A minibinder for the TerB family tellurite resistance protein from Gemmata

The target is a TerB family tellurite resistance protein from Gemmata, and the sequence used may be one domain of it. The binder is a 92-residue minibinder made of helices. Each trial below makes one or more substitutions in the current lead, the best design so far, and compares the result with it. Both the structures and the gains or losses in binding are calculated, not measured, and only experiments could confirm them.

Target sequence: MSELNDTTTLEAAVSSLRELKSQILSEGHDLHICDVDVALIREHLADGRLDSDDLLALTELRSEARSSCAAFDELFFPAFKKYLLADGTISHHEQFLLLRMLYSGGGVDDAERRFLVELRNEVPVLTPEFDDLCQLALSTG

Starting design: SSVSRLMREFLELFRVNGSLRRIRSAHPGVADEYDRLLREAERVVRSGGSEEEIERLREEAESFLETLRNLLEAFRRVGREEEAEELERALQ

Computed backbone of the complex, before any changes:
């Protein structure tokens, strides 16, 4: 069985970030997000096609992977922020995507806290619900 | 089968149903997401969605419940006991 085609077809086989998540989490012992994976995600985002399912897939990938290269968070958080700020207000659905990102892994880490501080400073409208989320996440941390 | 496992996950989510709609206004996003997941679960059960759709929804339901368990712990750590109690009841 040729292993060359198995690794080189990852880019060609991925039509969505959810497919990429499945491949990373189903392949290999390490469950590691590598620089090649980040490059594929970056190419998908360059098309300007991030929807809520893609963002959810990235959130799940971040939570479920055992480890990642440094570039993953450097891609992930700006993409998340761009999505949340696209419509000027954070909807209830987007609010829950935040909760899921913050709490699916057991607790709020330093990168997530920095992200929340930035997002709070950048939202046009600070709703009471979002403000409460920020206070909870930043105080438990 | 994967359908049987998926039905167990959906039934577990259904048991949380009524309690989560009472989560206070500070967390209407939780209630709205529960309603979305319930509607998707009912659609998949009724229409017989693809195995991929069913498995994805099962994973979403598991992640939703795990998120709520961790949120429960966050409420306890900061002393928001009324919210923790509501969430604990919903997760029973």
């Amino acid at each position: 069985m040729s292993e060359l085609n198995d690794t080189t077809t990852l880019e060609a086989a991925v039509s969505s970030l959810r497919e990429l998540k499945s491949q990373i989490l189903s392949e290999g012992h390490d469950l590691h997000i590598c620089d090649v994976d980040v490059a594929l995600i970056r190419e998908h985002l360059a098309d300007g096609r991030l929807d809520s399912d893609d963002l959810l897939a990235l959130t799940e990938l971040r939570s479920e992977a055992r480890s990642s290269c440094a570039a993953f968070d450097e891609l992930f958080f700006p993409a998340f922020k761009k999505y949340l700020l696209a419509d000027g207000t954070i909807s209830h659905h987007e609010q829950f995507l935040l909760l899921r990102m913050l709490y699916s892994g057991g607790g709020v880490d330093d990168a997530e806290r920095r992200f929340l501080v930035e997002l709070r400073n950048e939202v046009p409208v600070l709703t009471p619900e979002f403000d409460d989320l920020c206070q909870l996440a930043l105080s438990t941390g | 089968s994967s359908v049987s496992r998926l039905m167990r996950e959906f039934l577990e989510l259904f048991r949380v149903n009524g309690s989560l709609r009472r989560i206070r206004s500070a967390h209407p996003g939780v209630a709205d997401e529960y309603d979305r997941l319930l509607r998707e679960a009912e659609r998949v059960v009724r229409s017989g969605g693809s195995e991929e759709e069913i498995e994805r929804l099962r994973e979403e339901a598991e992640s939703f419940l795990e998120t709520l368990r961790n949120l429960l712990e966050a409420f306890r750590r900061v002393g928001r006991e009324e919210e923790a109690e509501e969430l604990e009841r919903a997760l029973q």

In its predicted pose, the starting design uses helices 3 and 4 to grip a mostly helical face of the target. On helix 3, Pro28 rests on the target's His92 and Glu129, Asp32 hydrogen-bonds to His92, and Glu33 lies against Phe96. Helix 4 supplies a longer strip. Phe64 and Thr67 meet Phe96, Leu71 and Ala74 meet Tyr103, and Ala74, Phe75 and Val78 cover Leu136. Around this nonpolar strip, Ser63 hydrogen-bonds to Arg100, Asn70 to the backbone of Tyr103, and Arg80 forms a salt bridge with Asp132. Arg56 is less well placed, close to the target's Arg18, which has the same charge.

Trial 1 makes D32Y/R56W/N70S. Asp32 holds His92 by a hydrogen bond, Arg56 sits near Arg18, and Asn70 bonds to the backbone of Tyr103 while touching Gly106. The variant scores level with the current lead, which stays. Tyr32 now lies against His92 and His93, Trp56 touches nothing lasting, and Ser70 keeps only its contact with Tyr103. The aromatic contact at 32 may offset the lost hydrogen bonds, but the three changes can't be separated.

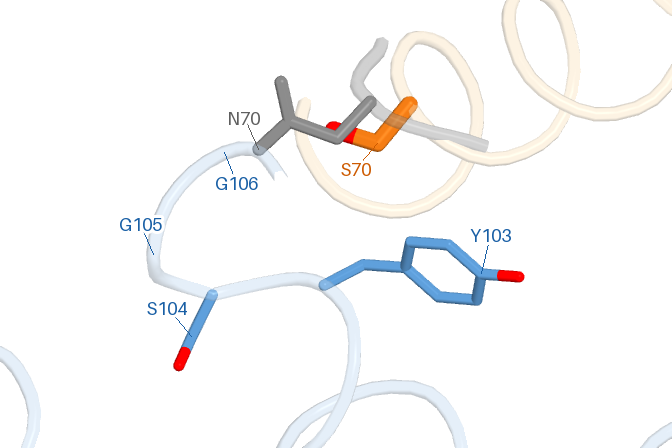
Close-up of N70S, with the old side chain in gray, the new one in orange and the target's Tyr103, Ser104, Gly105 and Gly106 in blue. Only one of the repeated predictions is pictured each time, with dashes for its possible hydrogen bonds; the text goes by what most predictions agree on, which may be fewer bonds.

Trial 2 makes D32N/E33S, two neighbors on helix 3. Asp32 bonds to His92, and Glu33 lies against Phe96. Predicted affinity is far lower, and the substitutions are dropped. The model no longer finds a placement it trusts, so there are no new contacts to read. Both changes remove a negative charge, which may be the cause, but the pair doesn't show which one matters.

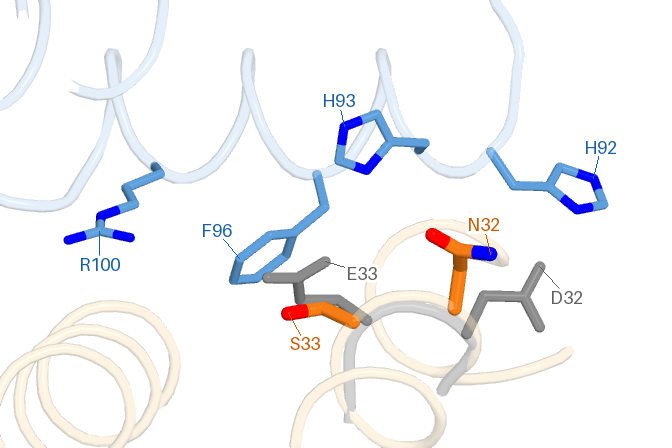
Close-up of D32N and E33S, with the target's His92, His93, Phe96 and Arg100.

Trial 3 makes F64I/L71I on helix 4, where Phe64 meets Phe96 and Leu71 meets Tyr103. The result is a tie, and the current lead stands. Ile64 still reaches Phe96, and Ile71 touches Leu99 as well as Tyr103. Elsewhere, Asp32 loses its bond to His92, and Val78 drops Leu136. Swapping one nonpolar side chain for another probably changes little here.

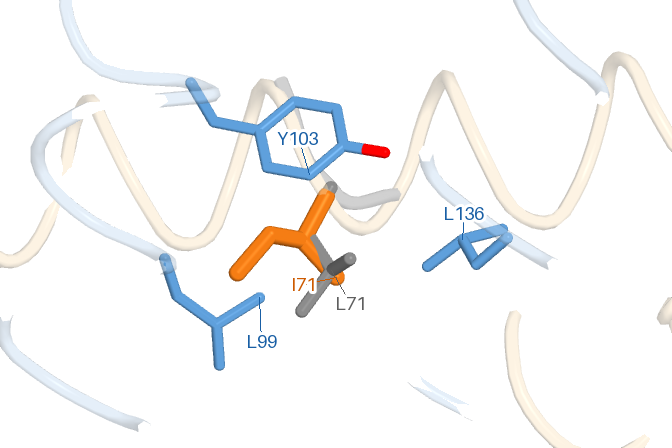
Close-up of L71I, with the target's Leu99, Tyr103 and Leu136.

Trial 4 makes T67I/R77E, also on helix 4. Thr67 touches Phe96 and Leu99, while Arg77 only grazes Gly106 and Thr140 near the target's C-terminal end. This variant scores above the current lead and replaces it. Ile67 lies against Phe96, Arg100 and Tyr103. Glu77 rests on Thr140 and hydrogen-bonds to the backbone of Gly141, and the binder's His27 now bonds to Asp132. The larger nonpolar side chain at 67 suits its aromatic neighbors and may help, but the gain belongs to the pair.

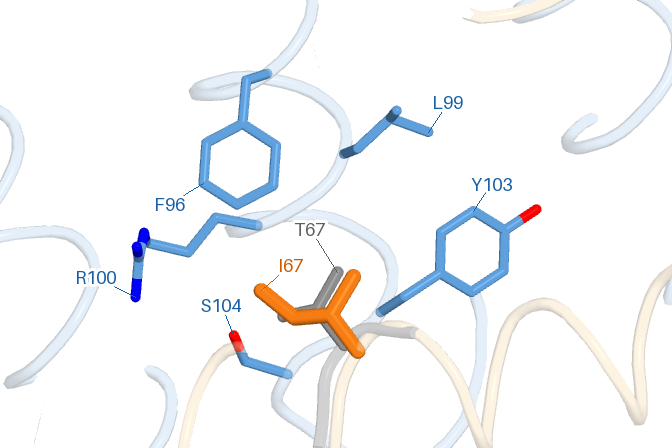
Close-up of T67I, with the target's Phe96, Leu99, Arg100, Tyr103 and Ser104.

Trial 5 makes R56A/F64Y. Arg56 has a salt bridge with the target's Glu60 but also sits near Arg18, and Phe64 lies against Phe96. Predicted affinity is unchanged, so neither substitution is kept. Ala56 reaches nothing, while Tyr64 holds on to Phe96. Losing one attraction and one repulsion at 56 may roughly cancel out.

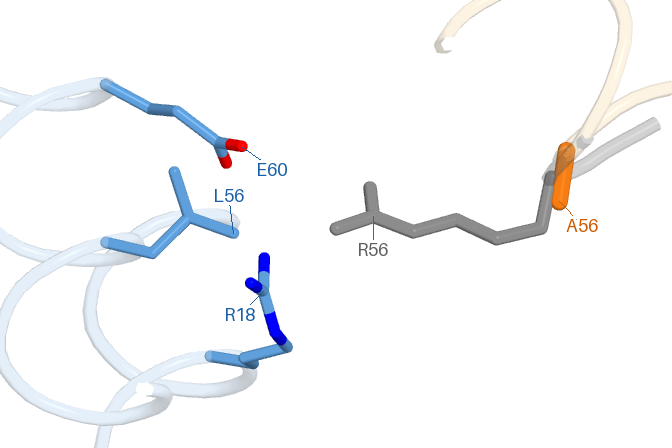
Close-up of R56A, with the target's Arg18, Leu56 and Glu60.

Trial 6 makes E33K alone, on helix 3, where Glu33 lies against Phe96. The variant scores far below the current lead and is dropped. The binder settles in a different pose, in which Lys33 forms a salt bridge with Asp132 and touches Leu136. The reversed charge is the likely reason the original pose is lost, and the new salt bridge doesn't make up for it.

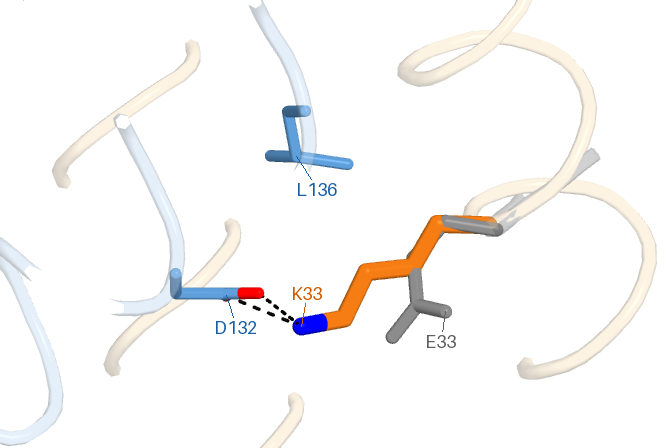
Close-up of E33K, with the old binder laid onto the new pose and the target's Asp132 and Leu136 drawn.

Trial 7 makes H27Y, in the loop just before helix 3. His27 bonds to Asp132 and touches Leu133. Predicted affinity is higher, and Tyr27 joins the current lead. It keeps the bond to Asp132 and now lies against Gln95, Leu99 and Leu133. The larger aromatic ring probably covers more of this largely nonpolar patch.

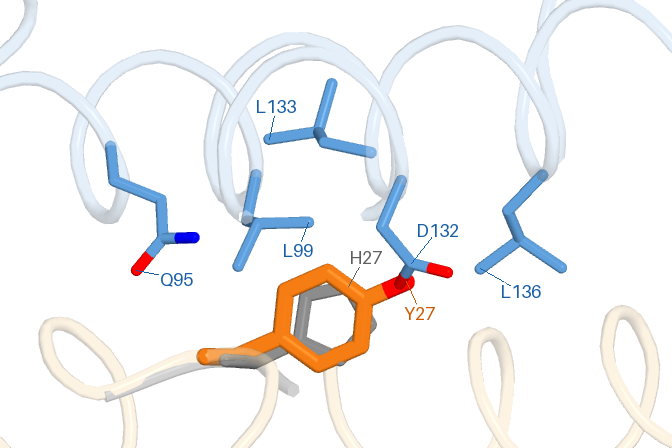
Close-up of H27Y, with the target's Gln95, Leu99, Asp132, Leu133 and Leu136.

Trial 8 makes N70H/A74M/F75I on helix 4. Asn70 bonds to the backbone of Tyr103 and touches Gly106, Ala74 touches Tyr103 and Leu136, and Phe75 covers Leu136. The triple scores below the current lead and is not kept. His70 has no hydrogen bond to Tyr103, Met74 trades Tyr103 for Thr140, and Ile75 still meets Leu136. Tyr27 also lets go of Gln95 and Leu99. The bulk of Met74 may push the fit out of place, though any of the three could be to blame.

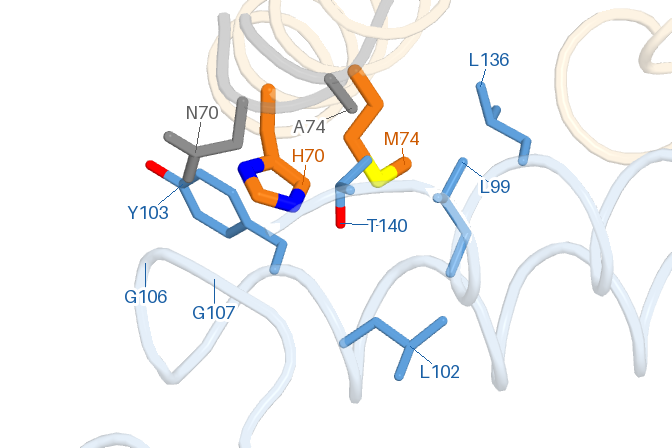
Close-up of A74M and N70H, with the target's Leu99, Leu102, Tyr103, Gly106, Gly107, Leu136 and Thr140.

Trial 9 makes V3I/L11F on helix 1, where neither residue touches the target. The score doesn't move, and the current lead stays. Ile3 and Phe11 don't reach the target either, which fits the lack of effect.

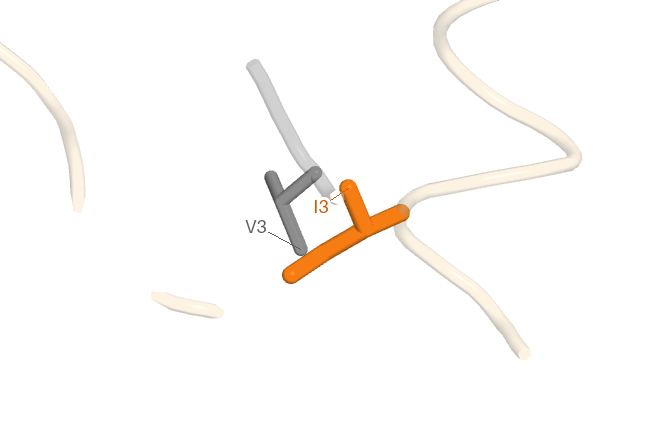
Close-up of V3I, with the old binder laid onto the new pose and no target residue close enough to draw.

Trial 10 makes P28N at the start of helix 3, where Pro28 rests on His92 and Glu129. Predicted affinity is far lower, and Pro28 stays. No trustworthy placement remains, so the new contacts can't be read. Asparagine is more polar than proline, which may suit this contact poorly.

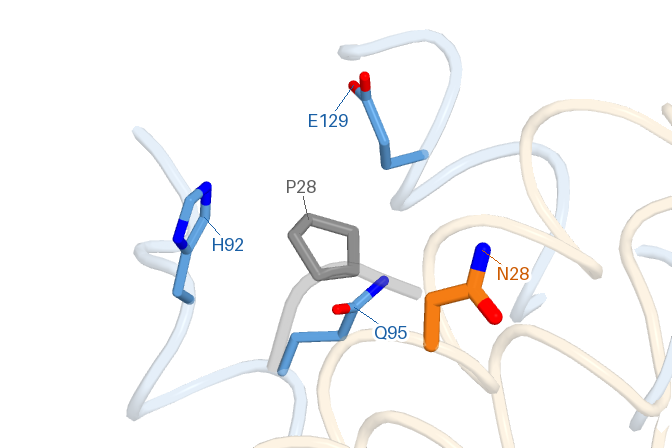
Close-up of P28N, with the variant laid onto the earlier design's pose and the target's His92, Gln95 and Glu129 drawn.

Trial 11 makes Y27I/I67V/L71Q. Tyr27 touches Gln95, Leu99 and Leu133 and bonds to Asp132, Ile67 meets Phe96, Arg100 and Tyr103, and Leu71 meets Tyr103. The variant scores about the same, and the current lead is kept. The pose is different, and none of the three new side chains has a lasting contact with the target. The contacts don't explain why the score holds.

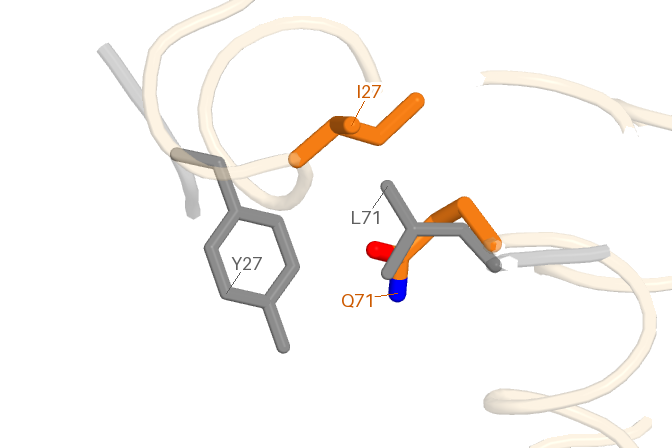
Close-up of Y27I and L71Q, with the old binder laid onto the new pose and no target residue close enough to draw.

Trial 12 makes Y34F on helix 3, at a residue that doesn't touch the target. There is no real difference in score, and Tyr34 remains. Phe34 is also out of reach. The backbone of the binder's Ala26 loses a hydrogen bond to Gln95, apparently at little cost.

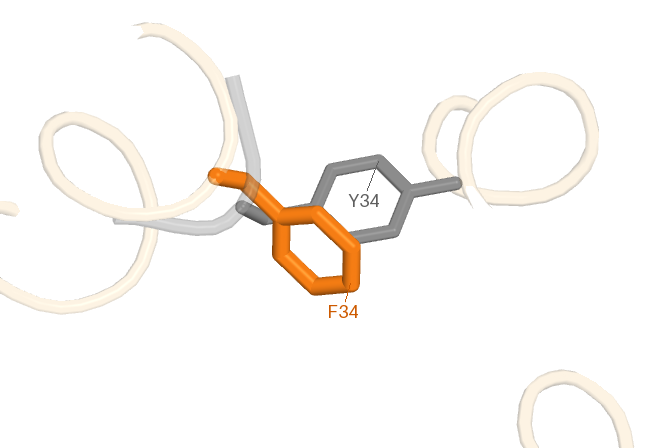
Close-up of Y34F, with no target residue close enough to draw.

Trial 13 makes L11F/R69K, on helices 1 and 4, both away from the target. Predicted affinity is about equal, and neither substitution is carried forward. The new residues make no contact, and Lys69 keeps the positive charge of Arg69.

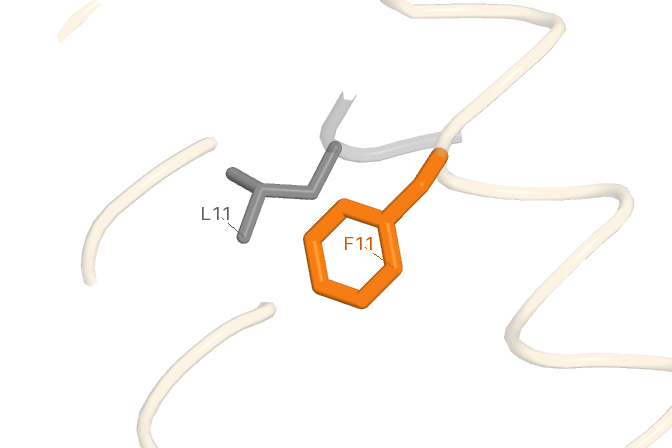
Close-up of L11F, with no target residue close enough to draw.

Trial 14 makes Y27F/V30T. Tyr27 has its bond to Asp132 and its contacts with Gln95, Leu99 and Leu133, while Val30 on helix 3 just brushes Gln95, Phe96 and Leu99. The pair matches the current lead without passing it, so both original residues stay. Phe27 gives up the bond but lies against Leu99, Leu133 and Leu136, and Thr30 rests on Phe96. Much of the value at 27 may therefore lie in the aromatic ring, unless V30T hides a loss.

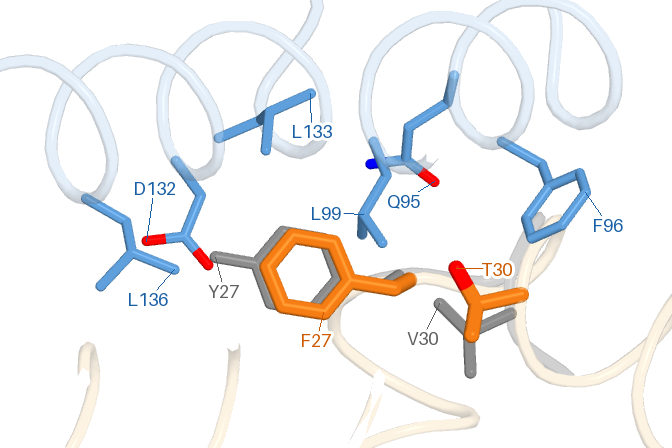
Close-up of Y27F and V30T, with the target's Gln95, Phe96, Leu99, Asp132, Leu133 and Leu136.

Trial 15 makes D32S/F64L/A74V. Asp32 bonds to His92, Phe64 lies against Phe96, and Ala74 touches Tyr103 and Leu136. The triple scores above the current lead, and all three substitutions are carried forward. Ser32 and Leu64 have only light contact with the target, while Val74 keeps both of its partners and Ile67 adds Leu99. Several hydrogen bonds disappear, including the one from Glu77 to Gly141. The extra nonpolar bulk of Val74 may help, but no single change can be credited.

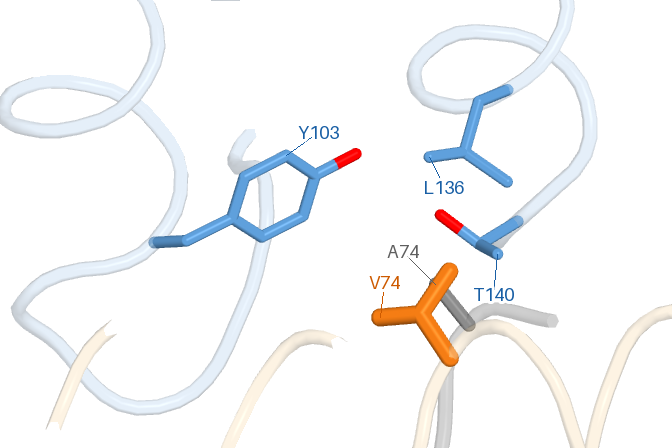
Close-up of A74V, with the target's Tyr103, Leu136 and Thr140.

Trial 16 makes E77V near the end of helix 4, where Glu77 rests on Thr140. The variant scores far below the current lead, so Glu77 stays. Val77 touches nothing steadily, and Ile67 loses Leu99. Replacing a charged side chain with a nonpolar one may suit this edge poorly, but the lost contacts look small for so large a drop.

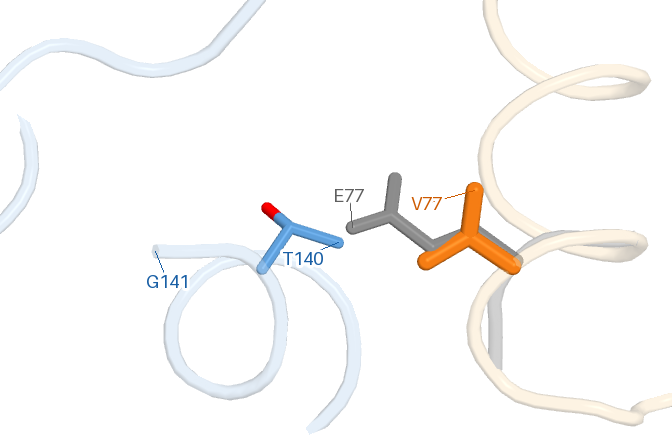
Close-up of E77V, with the target's Thr140 and Gly141.

Trial 17 makes E60D on helix 4, at a binder residue that makes no steady contact. The score is essentially the same, and Glu60 is kept. Asp60 comes near the target's own Glu60, which has the same charge, while Tyr27 gains Leu136 and Pro28 gains Gln95. These small shifts may balance out.

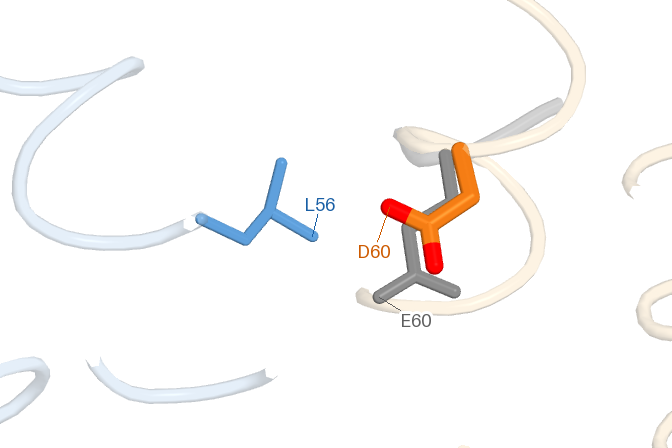
Close-up of E60D, with the target's Leu56.

The best design is therefore the one from trial 15. It carries H27Y, D32S, F64L, T67I, A74V and R77E, and its predicted affinity is far higher than that of the starting design.

Final design: SSVSRLMREFLELFRVNGSLRRIRSAYPGVASEYDRLLREAERVVRSGGSEEEIERLREEAESLLEILRNLLEVFREVGREEEAEELERALQ

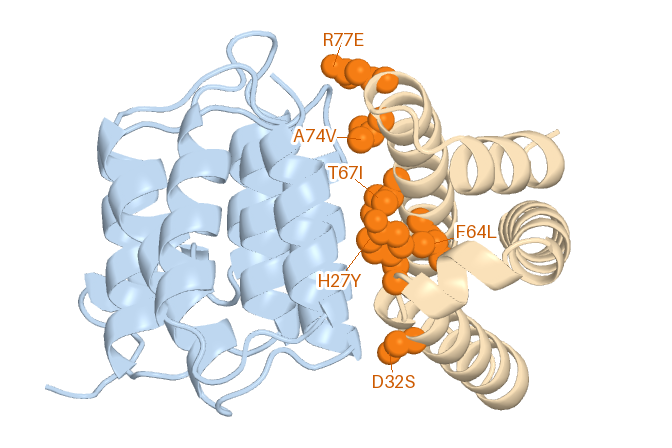
The whole final complex, with the target in pale blue, the binder in pale orange and the side chains that differ from the start as orange spheres.

For this target, the predictions favor a nonpolar strip along helix 4 with polar contacts around it. Position 67 seems to suit isoleucine, which meets Phe96, Leu99, Arg100 and Tyr103, and position 74 a compact nonpolar residue such as valine, between Tyr103 and Leu136. Both gains came alongside other changes. Leu71 and Phe75 complete the strip. In the loop, an aromatic residue at 27 is favored over histidine, to cover Leu99 and Leu133.

The clearest warnings come from single substitutions. Pro28 should not become asparagine, Glu33 should not become lysine, and Glu77 should not become valine. Glu33 probably needs its negative charge, since the pair containing E33S also fails. Asn70, bonded to the backbone of Tyr103, and Arg80, paired with Asp132, are sensible to keep, though 70 was changed only in company and 80 never. Positions 56 and 64 tolerate several side chains, and changes at 3, 11, 34, 60 and 69, away from the contact face, are expected to bring little.